The target is adenylate cyclase from Eubacteriales.

Target sequence: MEIERKYLITQPPAGYSSHPYHFIEQGYLSTEPVVRVRREDDVFYLTYKSKGLLEREEYNLPLTRESYEHLIKKADGHILTKRRYLIPLEDSGHLTIELDVFEGRFKGLVLAEVEFPEREEAERFIPPSWFGEDVTFSGDYQNSRLSRLP

Starting nanobody, numbered sequentially along the chain: QVQLVETGGGLVQPGGSLRLSCTASWFIIVFLWLNWVRQAPGKGLEWLSGINHKGTTKYYADSVKGRFTISRDNAKNTLYLQMNSLQPDDTAVYFCAKSAAFGPELKEKSDDDIWGQGTQVTVSS

The two are predicted to dock like this:
């Protein structure tokens, strides 16, 4: 089960790019339900996600590079690329901000995601001041929806 | 390749009006906060106006407030600046930009920014 909140970021903090990051490339084989193939640096996997906004079932299956390269060619819509910076949330001690800096067609878009162990913690979360609009319940900022934009 | 292209500049008499357009290619602007900035001959960058991604909040520098109007059409991937009551000291190259800086602190271009090449506006009798 994946529980996350998502925020639009217009002014990321200075020095964000000094944090470690993963390069992510991904495409969608299906968006309802989500079936996605992703490259994260040199790790490749397929993901299923159930319906939901705040809370979704998530299953990840490993892929070889060869199988990823085959499957990504079958993706619908746009292939998404982004850098995902991992920034500790200092006040929490256990939470990490995933700061996604999009490239290509979505260059300029920056989203922050925070994953929570429990729903109640997600509901009580007070974001840092530099987080922008809470877009968790919008639906418009899910990567699957972004992949289908014209 | 990702680019912003400004159009609509030209020569206009004092008191006149122009409408600038800024169209994005190879990327979409629907999620972005955007700026208009100008540079007069021999001067630094002067931020003029900004707009949020939905077009619901608009910001203006004091020097242009009441004369300039920012707007956007996300379906056309285009940002606009309507400029009224133009005076000779409005003569400049006008740029649209996406930057991590927004508003008056946008005083220089950065490597992660997206800027157009600019359009010349000349106000002269």
């Amino acid at each position: 089960m994946e529980i996350e909140r998502k925020y639009l970021i217009t002014q990321p903090p200075a020095g964000y790019s000094s944090h470690p990051y993963h390069f992510i490339e991904q495409g969608y084989l299906s968006t309802e339900p989500v079936v996605r193939v992703r490259r994260e640096d040199d790790v490749f996997y397929l993901t299923y996600k159930s319906k939901g906004l705040l809370e979704r079932e998530e299953y990840n299956l490993p892929l070889t590079r060869e199988s990823y390269e085959h499957l990504i060619k079958k993706a619908d819509g746009h292939i998404l690329t982004k850098r995902r910076y991992l920034i500790p949330l200092e006040d929490s001690g256990h939470l990490t901000i995933e700061l996604d800096v999009f490239e290509g067609r979505f260059k300029g878009l920056v989203l922050a995601e925070v994953e929570f162990p429990e729903r109640e913690e997600a509901e009580r979360f007070i974001p840092p001041s530099w987080f922008g609009e809470d877009v968790t319940f919008s639906g418009d900022y899910q990567n699957s929806r972004l992949s289908r934009l014209p | 390749q990702v680019q912003l292209v400004e159009t609509g500049g030209g020569l206009v008499q004092p008191g006149g009006s122009l409408r600038l357009s800024c169209t994005a290619s190879w990327f979409i602007i629907v999620f972005l906060w955007l700026n208009w900035v100008r540079q007069a001959p021999g001067k630094g960058l002067e931020w003029l106006s900004g707009i949020n991604h939905k077009g619901t909040t608009k910001y203006y520098a004091d020097s242009v407030k009441g004369r300039f109007t920012i707007s956007r059409d996300n379906a056309k991937n285009t940002l606009y600046l309507q400029m009224n009551s133009l005076q000779p000291d409005d003569t400049a190259v006008y740029f649209c930009a996406k930057s991590a800086a927004f508003g008056p602190e946008l005083k220089e271009k950065s490597d992660d920014d997206i800027w157009g090449q600019g359009t010349q506006v000349t106000v002269s009798s």

However plausible they look, all the structures and binding effects here are predictions, not measurements.

With H53→Q in the binder, the modelled complex seems more tightly bound. This CDR2 histidine lies against target L8 and hydrogen-bonds to target E133, and glutamine does both too. Its more flexible amide may meet the carboxylate at a better angle, though the contacts alone don't explain the gain. This mutant becomes the working design.

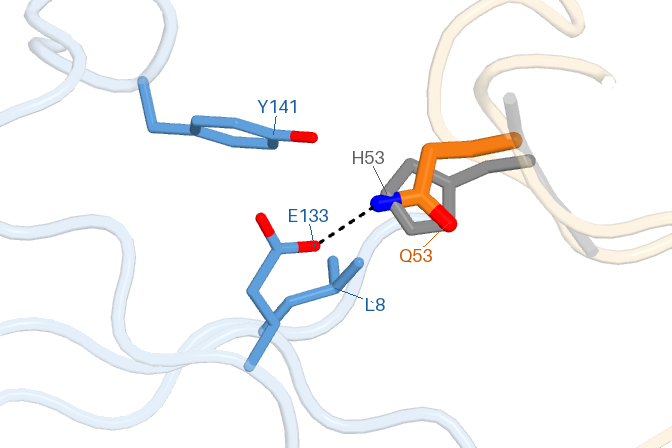
H53→Q beside target L8, E133 and Y141, with the old side chain in gray, the new one in orange and target residues in blue. Each close-up shows one of several predicted models, with close polar atoms joined by dashes; the text counts only contacts that most of the models share.

For L32→I, the model expects binding to fall. Either side chain at this CDR1 position rests on target G108, and the mutant even adds a contact between binder F102 and target Q11. Glycine offers only backbone to lean on, so moving the branch point may spoil a close fit. L32 stays.

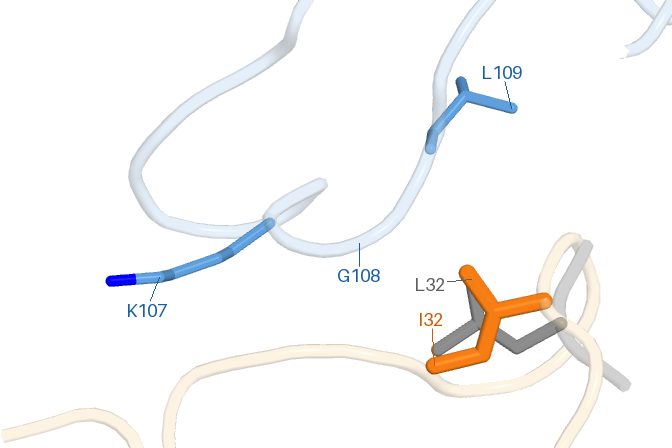
L32→I next to target K107, G108 and L109.

Within the binder, the I114→T change sharply decreases predicted affinity. In CDR3, I114 leans on target K107, whose long hydrocarbon stem can make a good partner for a nonpolar residue. Threonine is shorter and more polar, and may cover that stem poorly. The mutant can't be placed reliably on the target, so its own contacts are unknown.

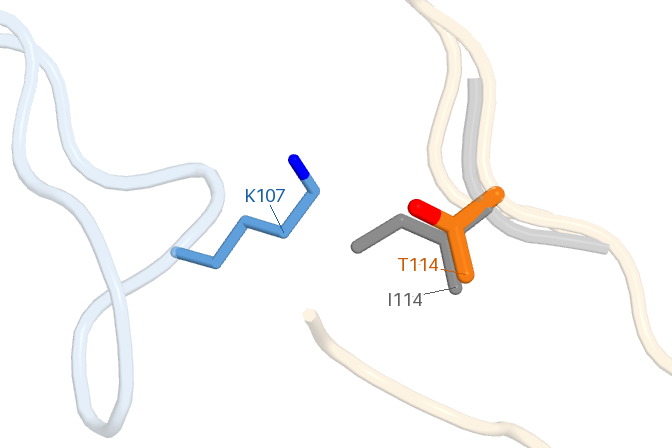
I114→T near target K107, with the mutant laid onto the working design's pose.

The I28→P mutant is expected to bind far less tightly than the working design. Binder I28, in CDR1, sits against target R105 and F106 and shares a backbone-to-backbone hydrogen bond with R105. Proline has no backbone NH and restricts the chain's geometry, either of which could disrupt that pairing. No dependable binding mode emerges, and the swap is dropped.

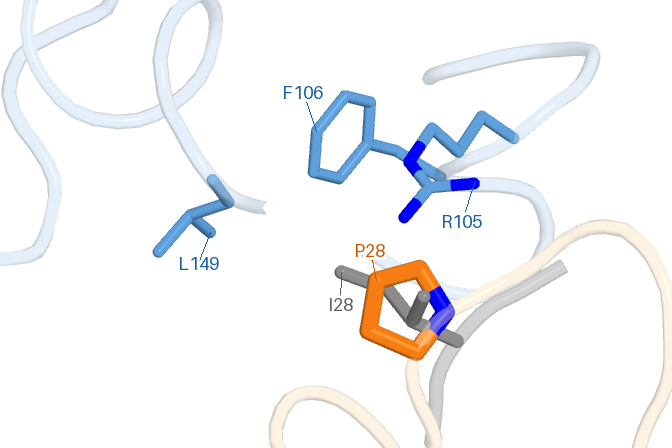
I28→P overlaid on the working design's pose, with target R105, F106 and L149.

Swap in F31→H and the nanobody ends up a much weaker binder in the prediction. F31 reaches from CDR1 into a hydrophobic cluster made of target F106, L109, Y141, L146 and L149. Histidine keeps a flat ring, but a smaller, polar one that is probably costly to bury there. The model no longer settles on a docking position.

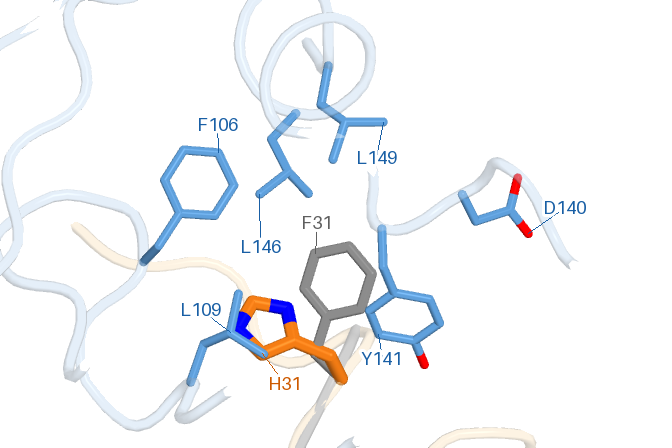
F31→H laid onto the working design's pose among target F106, L109, D140, Y141, L146 and L149.

With F31→E, the computed complex seems far more loosely bound, and its arrangement becomes uncertain. The same hydrophobic cluster loses its aromatic partner and is offered a negative charge. Stripping water from a carboxylate is expensive, and nearby target D140 could add repulsion.

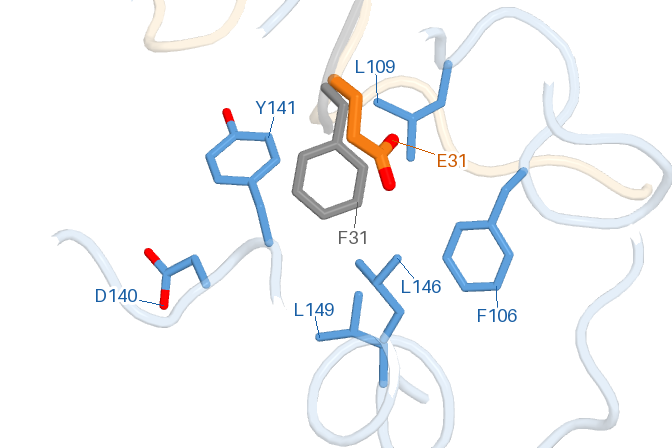
F31→E superimposed on the working design's pose, with target F106, L109, D140, Y141, L146 and L149.

For W26→P, the model expects binding to fall steeply. This CDR1 tryptophan only grazes target G104 and R105, so lost contacts hardly explain why the mutant has no convincing placement. Proline may bend the loop just ahead of binder F27 and I28, which both lie against target R105, or the tryptophan may support the loop itself.

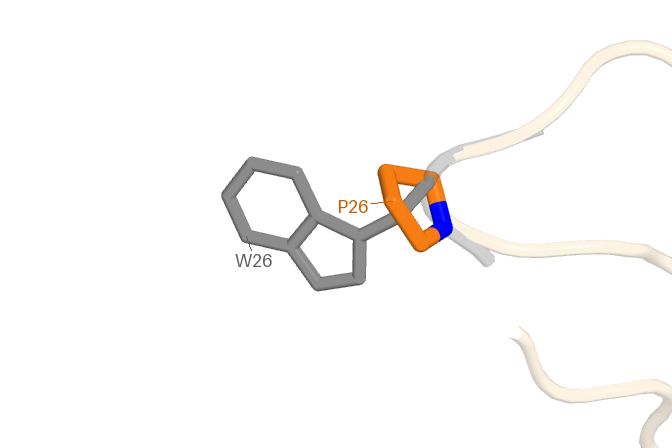
W26→P, with no target residue close enough to be drawn.

The F102→L change in CDR3 greatly decreases the binder's predicted affinity. F102 just brushes target Q11 in the working design, yet with leucine the model can't say where the nanobody sits. That light contact doesn't account for so large a loss. Perhaps the phenyl ring helps hold CDR3 in shape.

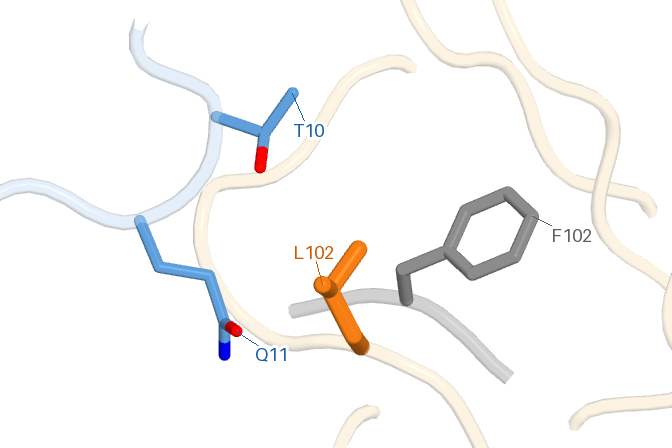
F102→L beside target T10 and Q11.

The F31→V mutant should, by the model's estimate, bind much less tightly than the working design. Valine is nonpolar but short, and probably can't span the cluster from target F106 to L149 as phenylalanine does. No reliable complex comes out, which suggests that hydrophobic character alone isn't enough here.

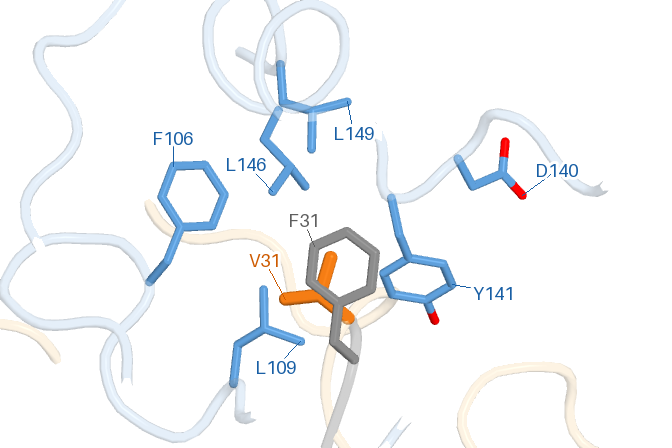
F31→V with target F106, L109, D140, Y141, L146 and L149.

Put in L32→F and the predicted result is a far weaker binder, with no well-defined position on the target. Where leucine fits against target G108, a larger, rigid ring may have too little room. Together with the isoleucine result, this points to a need for a particular shape.

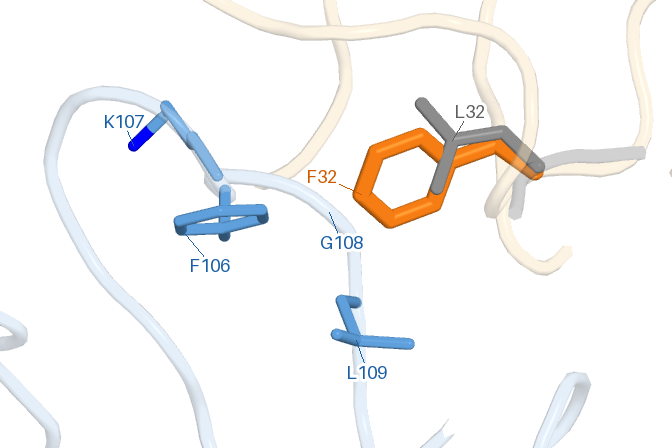
L32→F laid onto the working design's pose beside target F106, K107, G108 and L109.

With Q53→Y, the modelled complex seems much more loosely bound. Glutamine touches target L8 while hydrogen-bonding to target E133. Tyrosine can also donate a hydrogen bond, but from the far end of a bulky ring that may overshoot the carboxylate. The mutant's placement is too uncertain to check that, and Q53 stays.

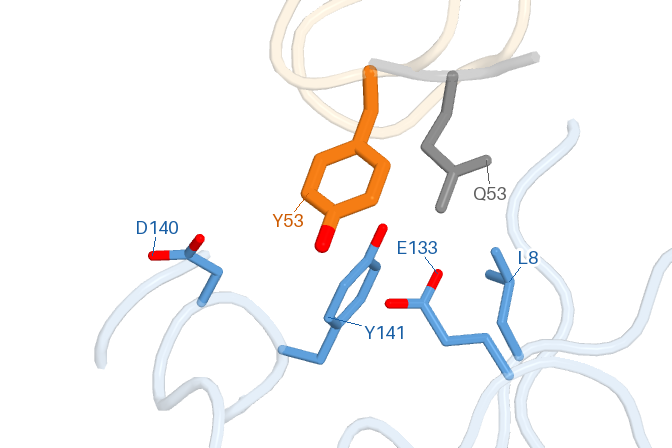
Q53→Y near target L8, E133, D140 and Y141.

For I28→V, the model expects binding to rise. Valine keeps both the backbone hydrogen bond to target R105 and the packing against target R105 and F106. It is β-branched like isoleucine but a carbon smaller, so it may settle in more easily, though the unchanged contacts leave the reason open. V28 joins Q53 in the working design.

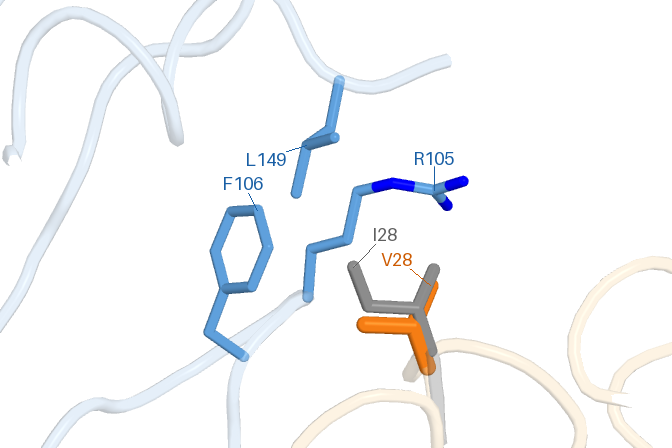
I28→V with target R105, F106 and L149.

Within CDR3, the F102→H swap decreases computed affinity by a wide margin. The faint contact with target Q11 again explains little, and the mutant yields no trustworthy structure of the complex. Since neither leucine nor histidine can stand in, the position may need a side chain that is both aromatic and nonpolar.

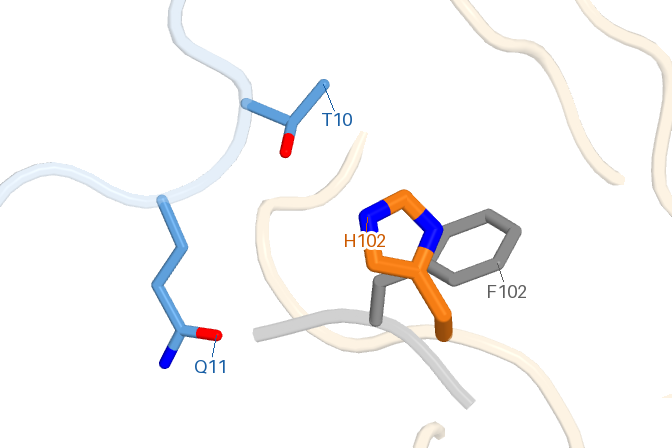
F102→H next to target T10 and Q11.

The L32→H mutant is predicted to bind far less tightly than the working design, and its docking is unresolved. Leucine's contact with target G108 would have to be made by a polar ring. As with phenylalanine, the shape may not fit, and burying the ring nitrogens could add a further cost.

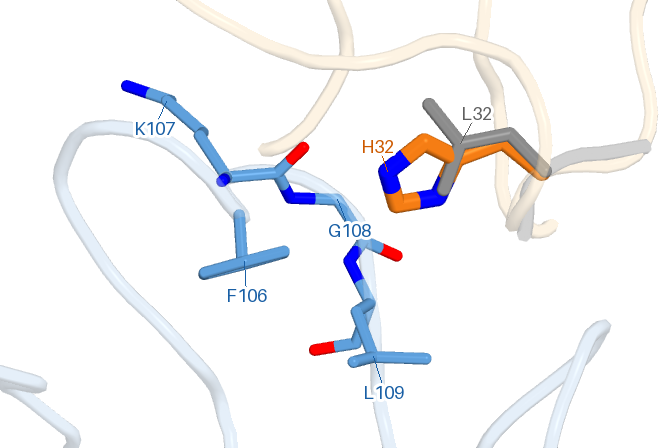
L32→H overlaid on the working design's pose, with target F106, K107, G108 and L109.

Swap in V30→Q and the nanobody ends up a stronger binder, according to the model. Valine at this CDR1 position has no consistent contact with the target, while the longer glutamine just reaches target L149. So light a touch may not be the whole explanation, and a polar side chain could simply suit the rim of the interface better. Q30 is carried forward.

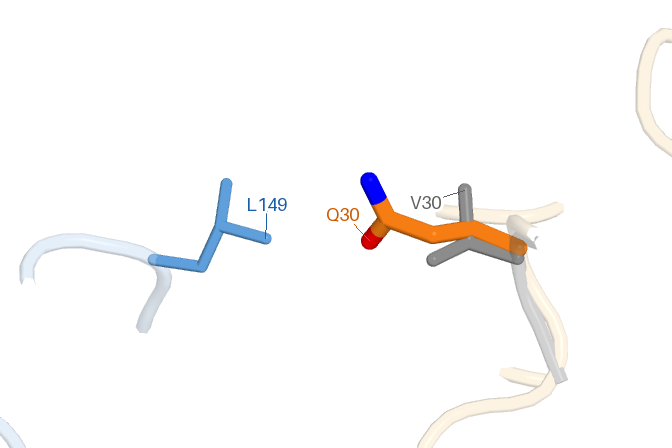
V30→Q beside target L149.

With F31→Y, the predicted complex seems far more loosely bound. Tyrosine adds only a hydroxyl to the ring that sits among target F106, L109, Y141, L146 and L149, yet the binding mode becomes unclear. The hydroxyl may lack room or a hydrogen-bond partner. That fits the histidine, glutamate and valine results if the site selects for both size and a nonpolar surface.

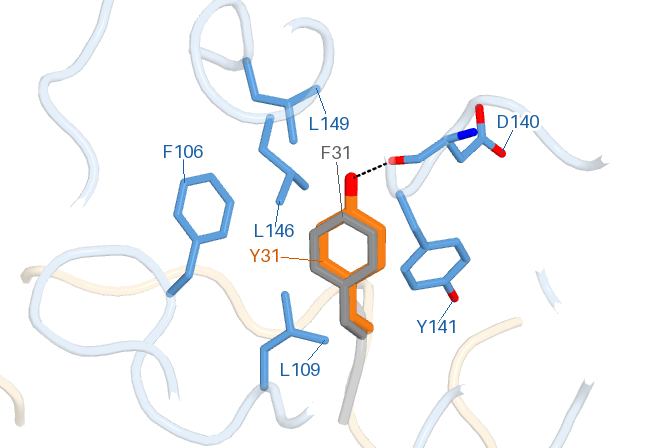
F31→Y among target F106, L109, D140, Y141, L146 and L149.

The best design overall carries H53→Q, I28→V and V30→Q. Its predicted binding is far better than that of the starting nanobody, and its interface is modelled with moderate confidence.

Final sequence: QVQLVETGGGLVQPGGSLRLSCTASWFVIQFLWLNWVRQAPGKGLEWLSGINQKGTTKYYADSVKGRFTISRDNAKNTLYLQMNSLQPDDTAVYFCAKSAAFGPELKEKSDDDIWGQGTQVTVSS

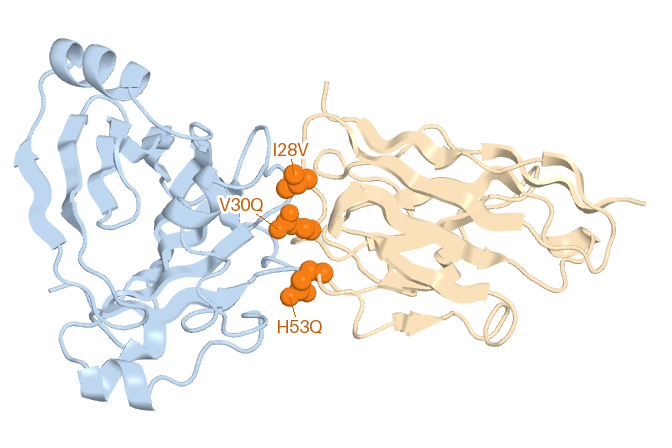
The whole final complex, with the target in pale blue, the binder in pale orange and the side chains that differ from the start as orange spheres.

Against this target, the predictions favor a CDR1 fitted closely to the target's R105 to L109 loop and the hydrophobic cluster beside it. Binder position 31 does best as phenylalanine, since the smaller, polar, charged and hydroxyl-bearing replacements all lose heavily. Position 32 prefers leucine over isoleucine, and strongly over either ring tried, against target G108. Position 28 favors a compact β-branched residue that preserves the backbone bond to target R105, and position 30, at the rim, prefers glutamine to valine.

Around that core, the model favors glutamine at binder 53 as a flexible hydrogen-bond partner for target E133, and nonpolar isoleucine over threonine at binder 114, against target K107. The best design also keeps binder K54 in a salt bridge with target E133, binder V2 and F27 on target K107, F27 also on target R105, binder W33 on target T10 and binder K98 on target G108. None of those five binder positions is varied here, so their preferences remain untested.

The predictions argue against proline at binder 26 or 28, tyrosine's bulk at 53, and giving up the phenyl ring at 102. Binder W26 and F102 hardly meet the target, yet every swap tried at either is very costly in the model, so sparse contact is no guarantee that a position is free to change.